Substitutions in a minibinder against an endonuclease from Pseudostreptobacillus hongkongensis

The site on this Pseudostreptobacillus hongkongensis endonuclease posed a problem of mixed chemistry. Its helices and loops placed leucines and tyrosines among positively charged lysines and neutral polar groups, so a binder had to cover nonpolar surface while accommodating atoms that would otherwise bond to water.

Target sequence: MNEKCSRCSKIRNEVYDKNSRDKEAQVFYNSRDWKLTRKKVMSKYNYLDLYALKVLGKLVQADVVHHIVEFREDKSKALDVSNLIPLSHQSHNLIHALYDKSKQSKNETIQLLKKLLQM

Starting minibinder, 91 residues: HQDDEEEEEDLEDLKNSAIQLPEIQQLFRRQGIADFFDDLFSEMYRVVRRLRRAIRRGDHEEFQRNNEEYQELMRELVRKYNRIERRRRRQ

Predicted starting complex, target first:
């Protein structure tokens, strides 16, 4: 019973911390304000993947509204339409891969996405 | 009786919907497929005119019904585009 002392406590605390952040995000994404904002952003861009349209020259239905500055990074922008872009799952996965590649790649991708909203 | 916040949201939605349609037409012209979509674009522009009328009247329900029709036409346009694109990729 003693083989899981200090390390098990650390892992359990990391699980609880993740669960708390996941619950905060779950509350936000189920909120009325988010659902209304998501619909407003989707309608604004005709339910189209804006990255596919403006970067790839293709018509693709949007599946999600992506936070350009992510929710956990800056909650003050969570309902800001200038921080929200419609994407398909495929483009969303690509964007996350670019965010994960490097700090420079993330910053360049953020600036690109902000520019697409202005076009 | 309709407050300014609802009117401003309807105007913003209409403006963005109308702006995207000409971009799609130009994309289709560059790809050489615009002629396949003439009837769809004509119908979508008619719906845009009805959306503008709904804003002038302050009729939010009329706006929502026509916006739903516009979004259905957009889905049909995307489905047709994808069928054409799949055929071109097979060749």
């Amino acid at each position: 019973m003693n083989e899981k002392c200090s390390r098990c406590s650390k892992i359990r605390n990391e699980v609880y911390d993740k669960n708390s952040r996941d619950k905060e995000a779950q509350v936000f994404y189920n909120s009325r304000d988010w659902k209304l904002t998501r619909k407003k952003v989707m309608s604004k861009y005709n339910y189209l993947d804006l990255y596919a349209l403006k970067v790839l020259g293709k018509l693709v239905q949007a599946d999600v509204v992506h936070h350009i500055v992510e929710f956990r990074e800056d909650k003050s922008k969570a309902l800001d339409v200038s921080n929200l872009i419609p994407l398909s799952h495929q483009s969303h996965n690509l964007i996350h891969a670019l965010y994960d590649k490097s700090k420079q790649s993330k910053n360049e991708t953020i600036q690109l996405l902000k520019k697409l909203l202005q076009m | 009786h309709q407050d300014d916040e609802e009117e401003e949201e309807d105007l913003e939605d209409l403006k963005n919907s109308a702006i995207q349609l000409p971009e799609i037409q130009q994309l289709f012209r560059r790809q050489g497929i615009a002629d396949f979509f003439d009837d769809l674009f004509s119908e979508m522009y008619r719906v845009v005119r009805r959306l503008r009328r709904a804003i002038r009247r302050g009729d939010h329900e009329e706006f929502q019904r026509n916006n739903e029709e516009y979004q259905e036409l957009m889905r049909e346009l995307v489905r047709k585009y994808n069928r054409i694109e799949r055929r071109r990729r097979r060749q």

All structures and outcomes were computed rather than measured, with each effect judged at the interface of a predicted complex. The starting binder faced the target with its first and third helices. Each mutant was compared with the parent, meaning the best design up to that point, and its substitutions were carried forward only where stated.

1. L27Y was predicted to diminish binding sharply. In the parent, L27 on the binder's first helix rested against target G57, in a loop, whereas the mutant could not be placed reliably on the target. Glycine lets a neighbor come close to the backbone, and a rigid aromatic ring may have been a poor fit at such short range.

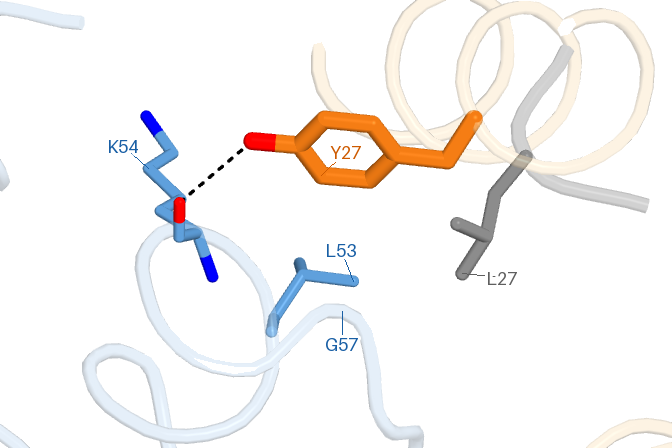
L27Y, with the old side chain in gray, the new one in orange, and target L53, K54 and G57 in blue. Here and below, any dashes link polar atoms that lie close in one sampled model; the text counts only contacts that most of the models share.

2. With N16D, on the first helix, predicted affinity fell. The asparagine had packed against target K44, but the aspartate only grazed it, and binder Q20 lost contact with target N46. No salt bridge appeared despite the opposite charges, which suggested that useful packing had been given up for nothing in return.

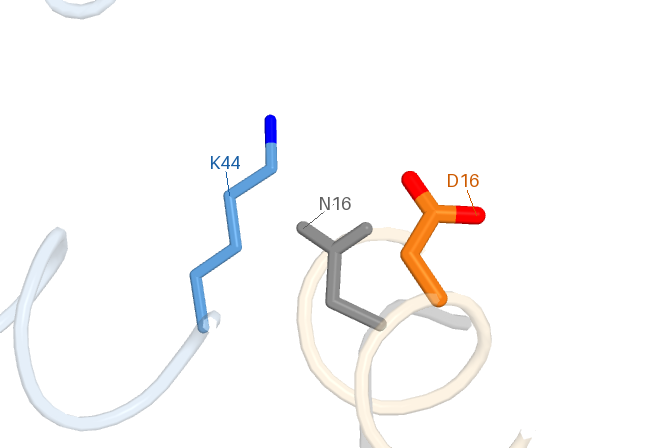
N16D beside target K44.

3. V78A and Y81R together were predicted to destabilize the complex severely. Both original residues, on the third helix, had covered target L59, and V78 also reached target Q61. The mutant had no dependable bound arrangement. Alanine offered less nonpolar surface and arginine brought positive charge to a lysine-rich site, so either could have been responsible.

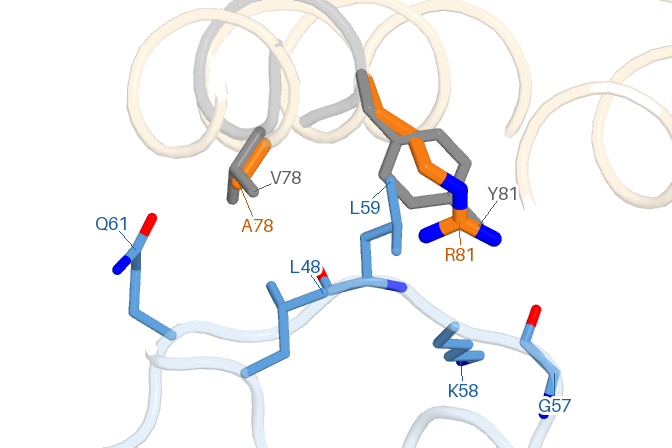
V78A and Y81R, laid onto the parent's pose, with target L48, G57, K58, L59 and Q61.

4. M74L was expected to hurt binding. The methionine had extended from the third helix to target N46 and L48, and with leucine the binder's placement became uncertain. Since both side chains are nonpolar, the difference probably lay in shape, leucine being shorter, branched and less adaptable.

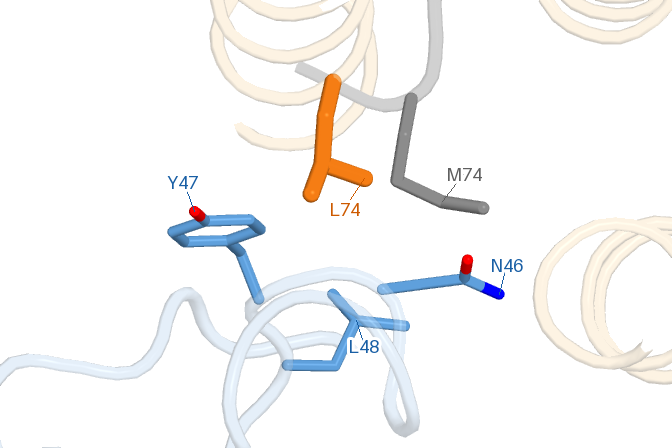
M74L with target N46, Y47 and L48.

5. Predicted affinity fell steeply with N82L. This third-helix asparagine had only brushed target L59. A leucine might have seemed a natural partner for that residue, but the mutant gave no trustworthy model of the complex, and the parent's marginal contact did not explain so large a loss.

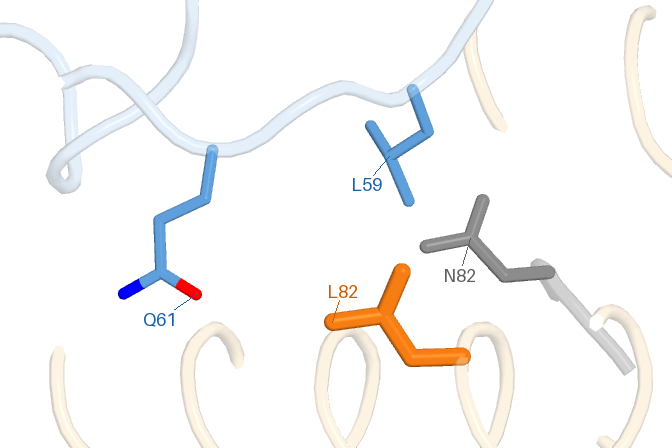
N82L near target L59 and Q61.

6. F28P was expected to hurt binding badly. The phenylalanine had lain against target L59, and without it no convincing binding mode emerged. Proline both removed the aromatic ring and deprived the first helix of a backbone hydrogen-bond donor, so lost packing and helix distortion were each plausible causes.

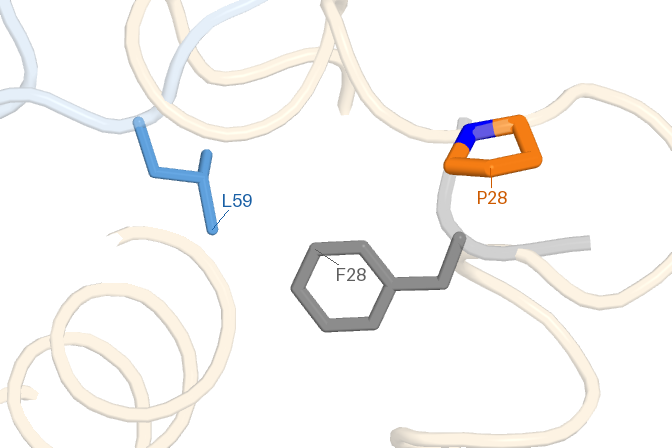
F28P, superimposed on the parent's pose, with target L59.

7. E12Y left predicted affinity about the same. The glutamate, on the first helix, had formed a salt bridge with target K44, while the tyrosine found no lasting partner. Binder Q20 also lost its packing against target N46. The salt bridge apparently contributed little, as is common for ion pairs exposed to water.

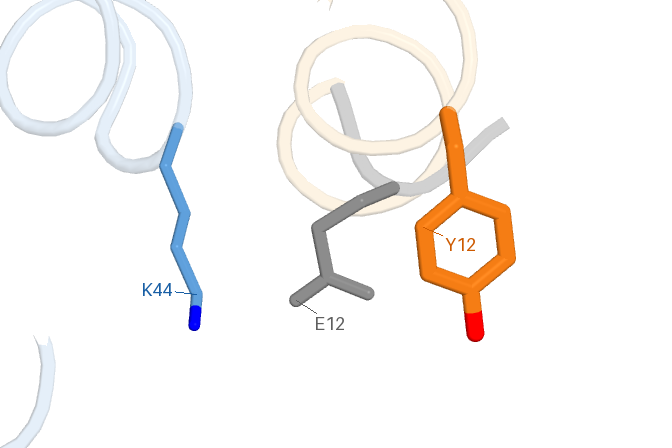
E12Y beside target K44.

8. The pair N16W and I24V was predicted to diminish binding. On the parent's first helix, N16 had contacted target K44 and I24 had contacted target L59, but the mutant's position on the target was unresolved. Tryptophan may have been too bulky, or valine too short, and the two effects could not be separated.

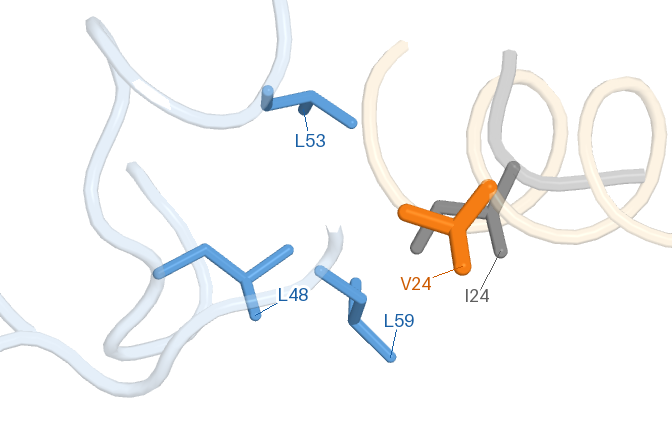
I24V with target L48, L53 and L59.

9. L27H was predicted to destabilize the complex greatly. Leucine's contact with target G57 gave way to a model too uncertain to interpret. The resemblance to the tyrosine mutant suggested that a flat ring bearing polar atoms was unsuitable here, even a smaller one.

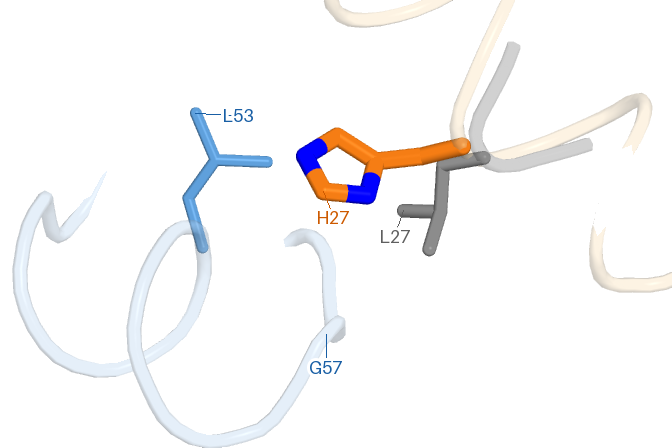
L27H with target L53 and G57.

10. With Q20L, predicted affinity rose. On the first helix, glutamine had packed against target Y45 and N46, and leucine kept only the Y45 contact. Meanwhile binder Q71, on the third helix, left target Y47, settled against target N46, and hydrogen-bonded to both N46 and the backbone of target S43. The gain may have come from a more nonpolar neighbor for the tyrosine ring, from the new hydrogen bonds, or from both. This mutant became the parent.

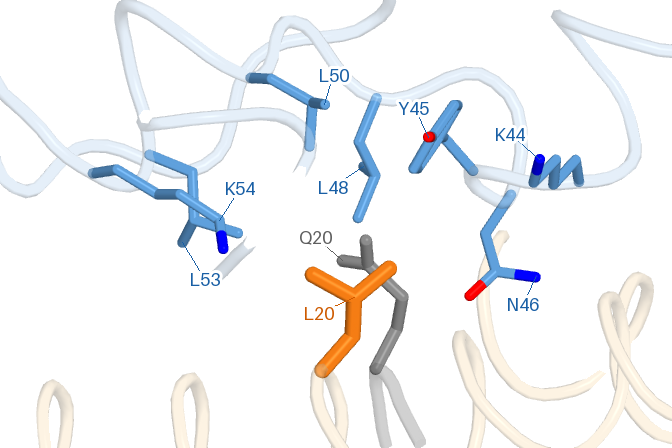
Q20L among target K44, Y45, N46, L48, L50, L53 and K54.

11. L27I was expected to hurt binding. Isoleucine kept the contact with target G57 and added target L53, while binder L20 and Y81 gained packing against target N46 and K58, respectively. However, binder E9 lost a salt bridge to target K40, and binder Q71 lost its bond to the target S43 backbone and its packing on N46. Isoleucine branches next to the backbone and favors helices less than leucine, which may have altered how the binder sat.

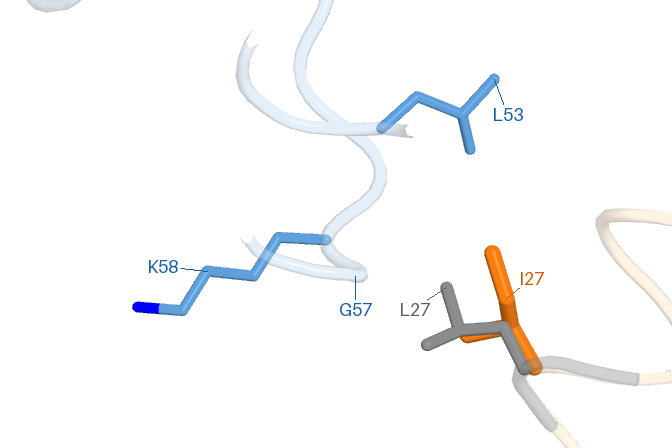
L27I with target L53, G57 and K58.

12. Y70M made no appreciable difference to predicted affinity. The third-helix tyrosine had rested on target N46, which methionine scarcely reached. Binder Q71 lost its hold on target N46 and the S43 backbone, but hydrogen bonds appeared from binder S17 to target N46 and from binder N67 and Q71 to target S43. These exchanges seemed to cancel out.

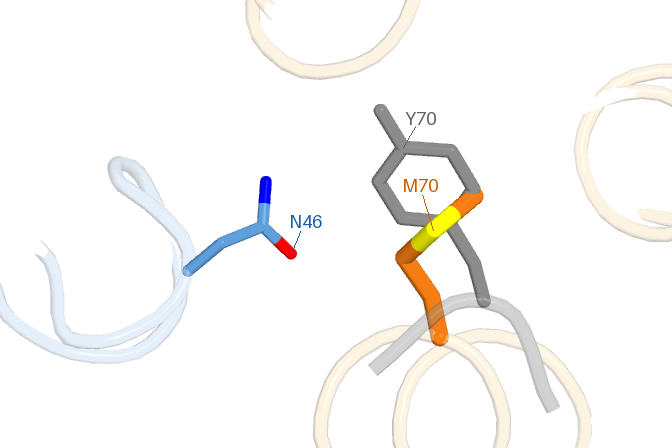
Y70M beside target N46.

13. L27Q caused a large fall in predicted affinity. Glutamine still lay against target G57, and binder L77 gained contact with target L59, so the contacts alone did not account for the result. One possibility was that the amide was shielded from water without gaining a hydrogen bond.

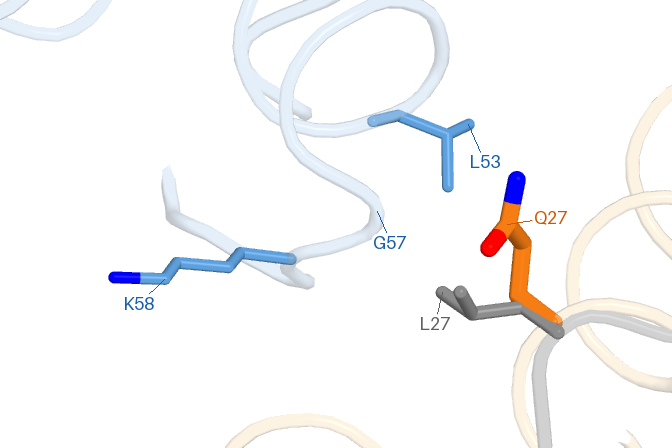
L27Q with target L53, G57 and K58.

14. L27P was predicted to diminish binding drastically. Contact with target G57 persisted, and binder I24 and L77 gained packing on target L48 and L59, respectively. Yet binder Q31, one turn from the proline, lost its hydrogen bond to the target G57 backbone. The salt bridge from binder E12 to target K44 and the bond from binder Q71 to the target S43 backbone also disappeared. This pattern was consistent with a distorted first helix.

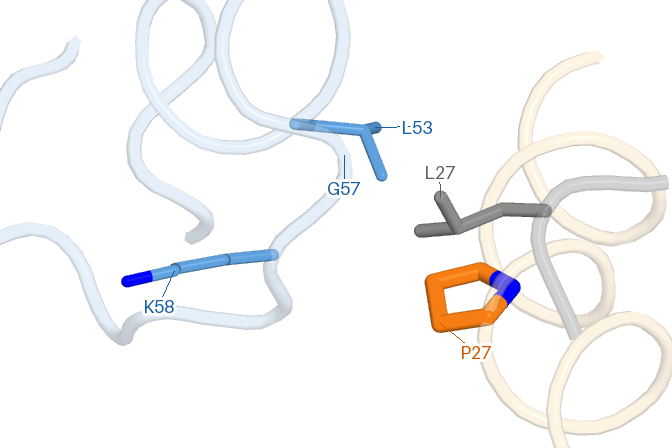
L27P with target L53, G57 and K58.

15. Y70F and Q71N together were predicted to boost binding greatly. Phenylalanine preserved the ring's contact with target N46. Glutamine had bonded to target N46 and the S43 backbone, whereas the shorter asparagine bonded to the side chains of both and packed against target Y47. On the binder's first helix, N16 gained a hydrogen bond to the target K44 backbone and contact with target M119, S17 bonded to target N46, and E12 lost its salt bridge. The shorter amide may have let both helices seat better, although neither substitution was tested alone. Both were carried forward in the new parent.

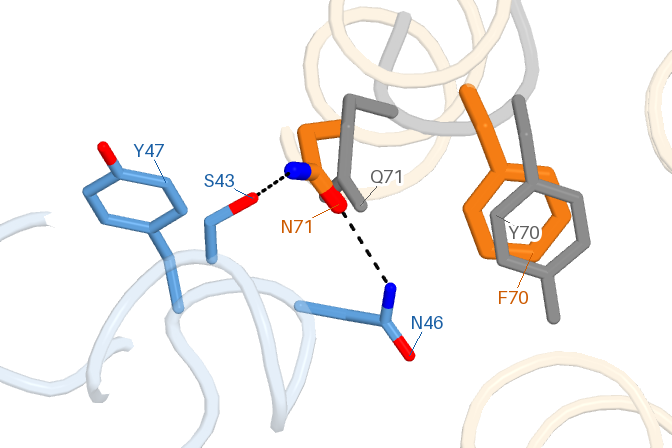
Y70F and Q71N with target S43, N46 and Y47.

16. Predicted affinity held steady with L27M. Methionine retained the contact with target G57 and also reached target L53, to no evident advantage. Like leucine, it is nonpolar, lacks a ring and sits comfortably in a helix, a combination that probably set it apart from the earlier replacements. The parent kept L27.

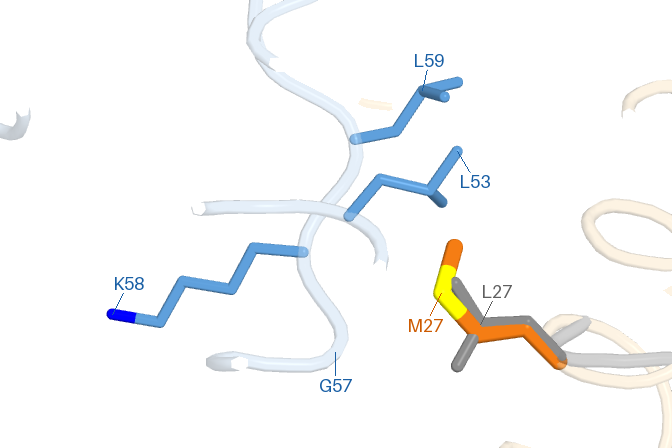
L27M with target L53, G57, K58 and L59.

17. N71L combined with Y81Q was predicted to destabilize the complex. Leucine packed against target N46 and Y47 but could not reproduce asparagine's hydrogen bonds to target S43 and N46. Glutamine stayed against target L59 and added a bond to its backbone. Elsewhere, gains included a salt bridge from binder E85 to target K58, while binder I19, L20 and I24 lost packing on target M119, Y45 and L53, respectively. The missing hydrogen bonds were a plausible cause, but removal of the tyrosine ring could also have contributed.

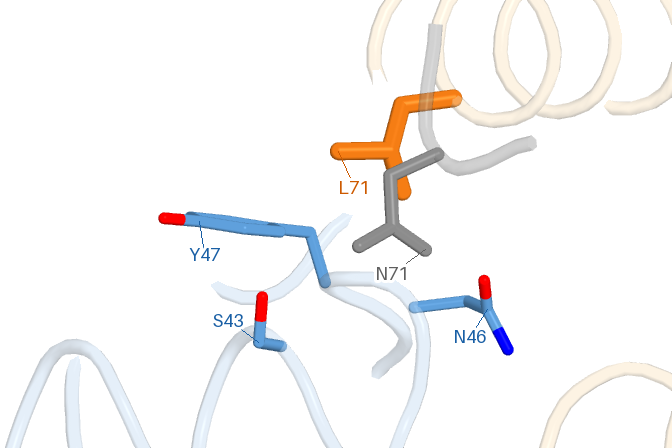
N71L with target S43, N46 and Y47.

18. N16V was expected to help binding. Valine gave up the hydrogen bond to the target K44 backbone but kept the packing against target K44, Y45 and M119. Binder L20 shifted from target Y45 to L50, and binder N71 added a bond to the target S43 backbone. A compact nonpolar side chain probably suited the surface formed by the lysine's hydrocarbon stem, the tyrosine and the methionine, which would also fit the earlier loss with aspartate. The mutant became the parent.

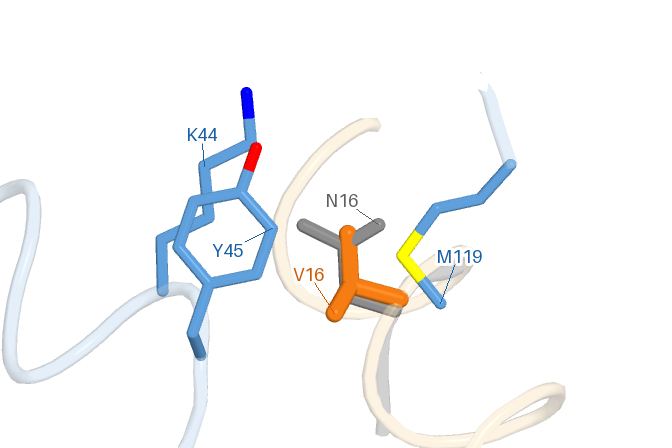
N16V with target K44, Y45 and M119.

19. D13Y with R75A was predicted to leave binding essentially unchanged. On the first helix, aspartate had contacted target K44, and tyrosine added packing on target S43 and a hydrogen bond to the target K40 backbone. On the third helix, neither arginine nor alanine did more than skim target Q61. Binder L20 lost contact with target L50, which may have offset the additions, though opposing effects of the two substitutions could not be excluded. Neither was retained.

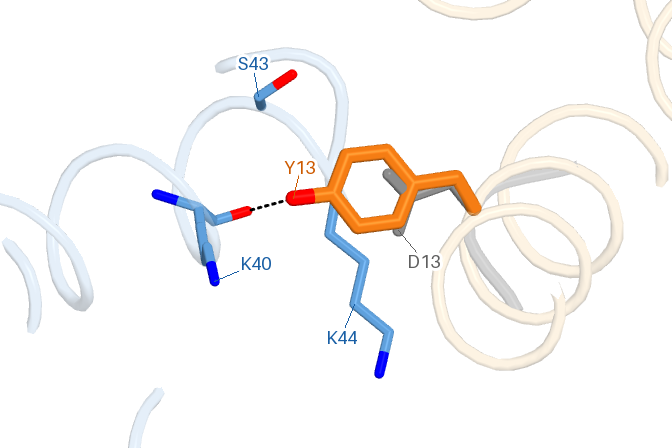
D13Y with target K40, S43 and K44.

The best design overall was mutant 18, which carried N16V, Q20L, Y70F and Q71N. Its predicted affinity was far above that of the starting binder, and its interface was modelled with confidence.

Final sequence: HQDDEEEEEDLEDLKVSAILLPEIQQLFRRQGIADFFDDLFSEMYRVVRRLRRAIRRGDHEEFQRNNEEFNELMRELVRKYNRIERRRRRQ

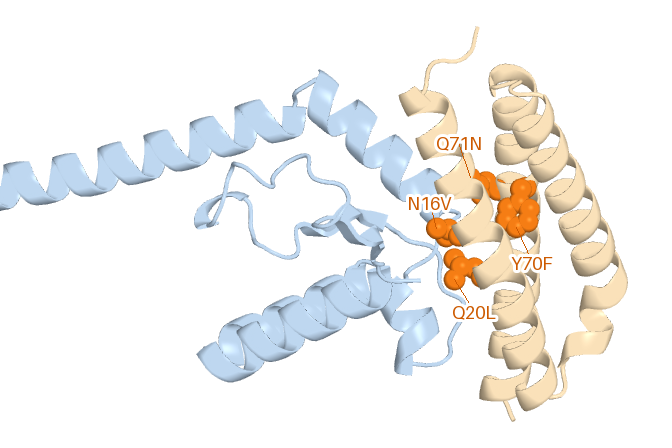
The whole final complex, with the target in pale blue, the binder in pale orange, and the side chains that differ from the start as orange spheres.

Taken together, the predictions favored well-fitted nonpolar side chains along the binder's first helix. These were valine at position 16, against target K44, Y45 and M119, and leucine at position 20, against target L50 and M119. Position 27, facing target G57, called for leucine or methionine, with binder Q31 bonding to the same glycine's backbone. Binder I24, F28, L77, V78 and Y81 surrounded target L59, and every mutant that altered this group lowered predicted affinity, although each involved either a proline or a second substitution.

Around target S43 and N46, the predictions favored small, neutral hydrogen-bonding side chains, supplied by binder S17, N67 and N71, with F70 and M74 packed alongside. Salt bridges from binder E9 and E23 to target K40 and K54 were present but never tested directly, and the one from binder E12 appeared dispensable. The predictions argued against proline in the first helix, aromatic, polar or beta-branched residues at binder position 27, aspartate at 16, and leucine at 74 or 82. Additional contacts did not reliably raise predicted affinity, and the shape and polarity of each side chain appeared to matter more.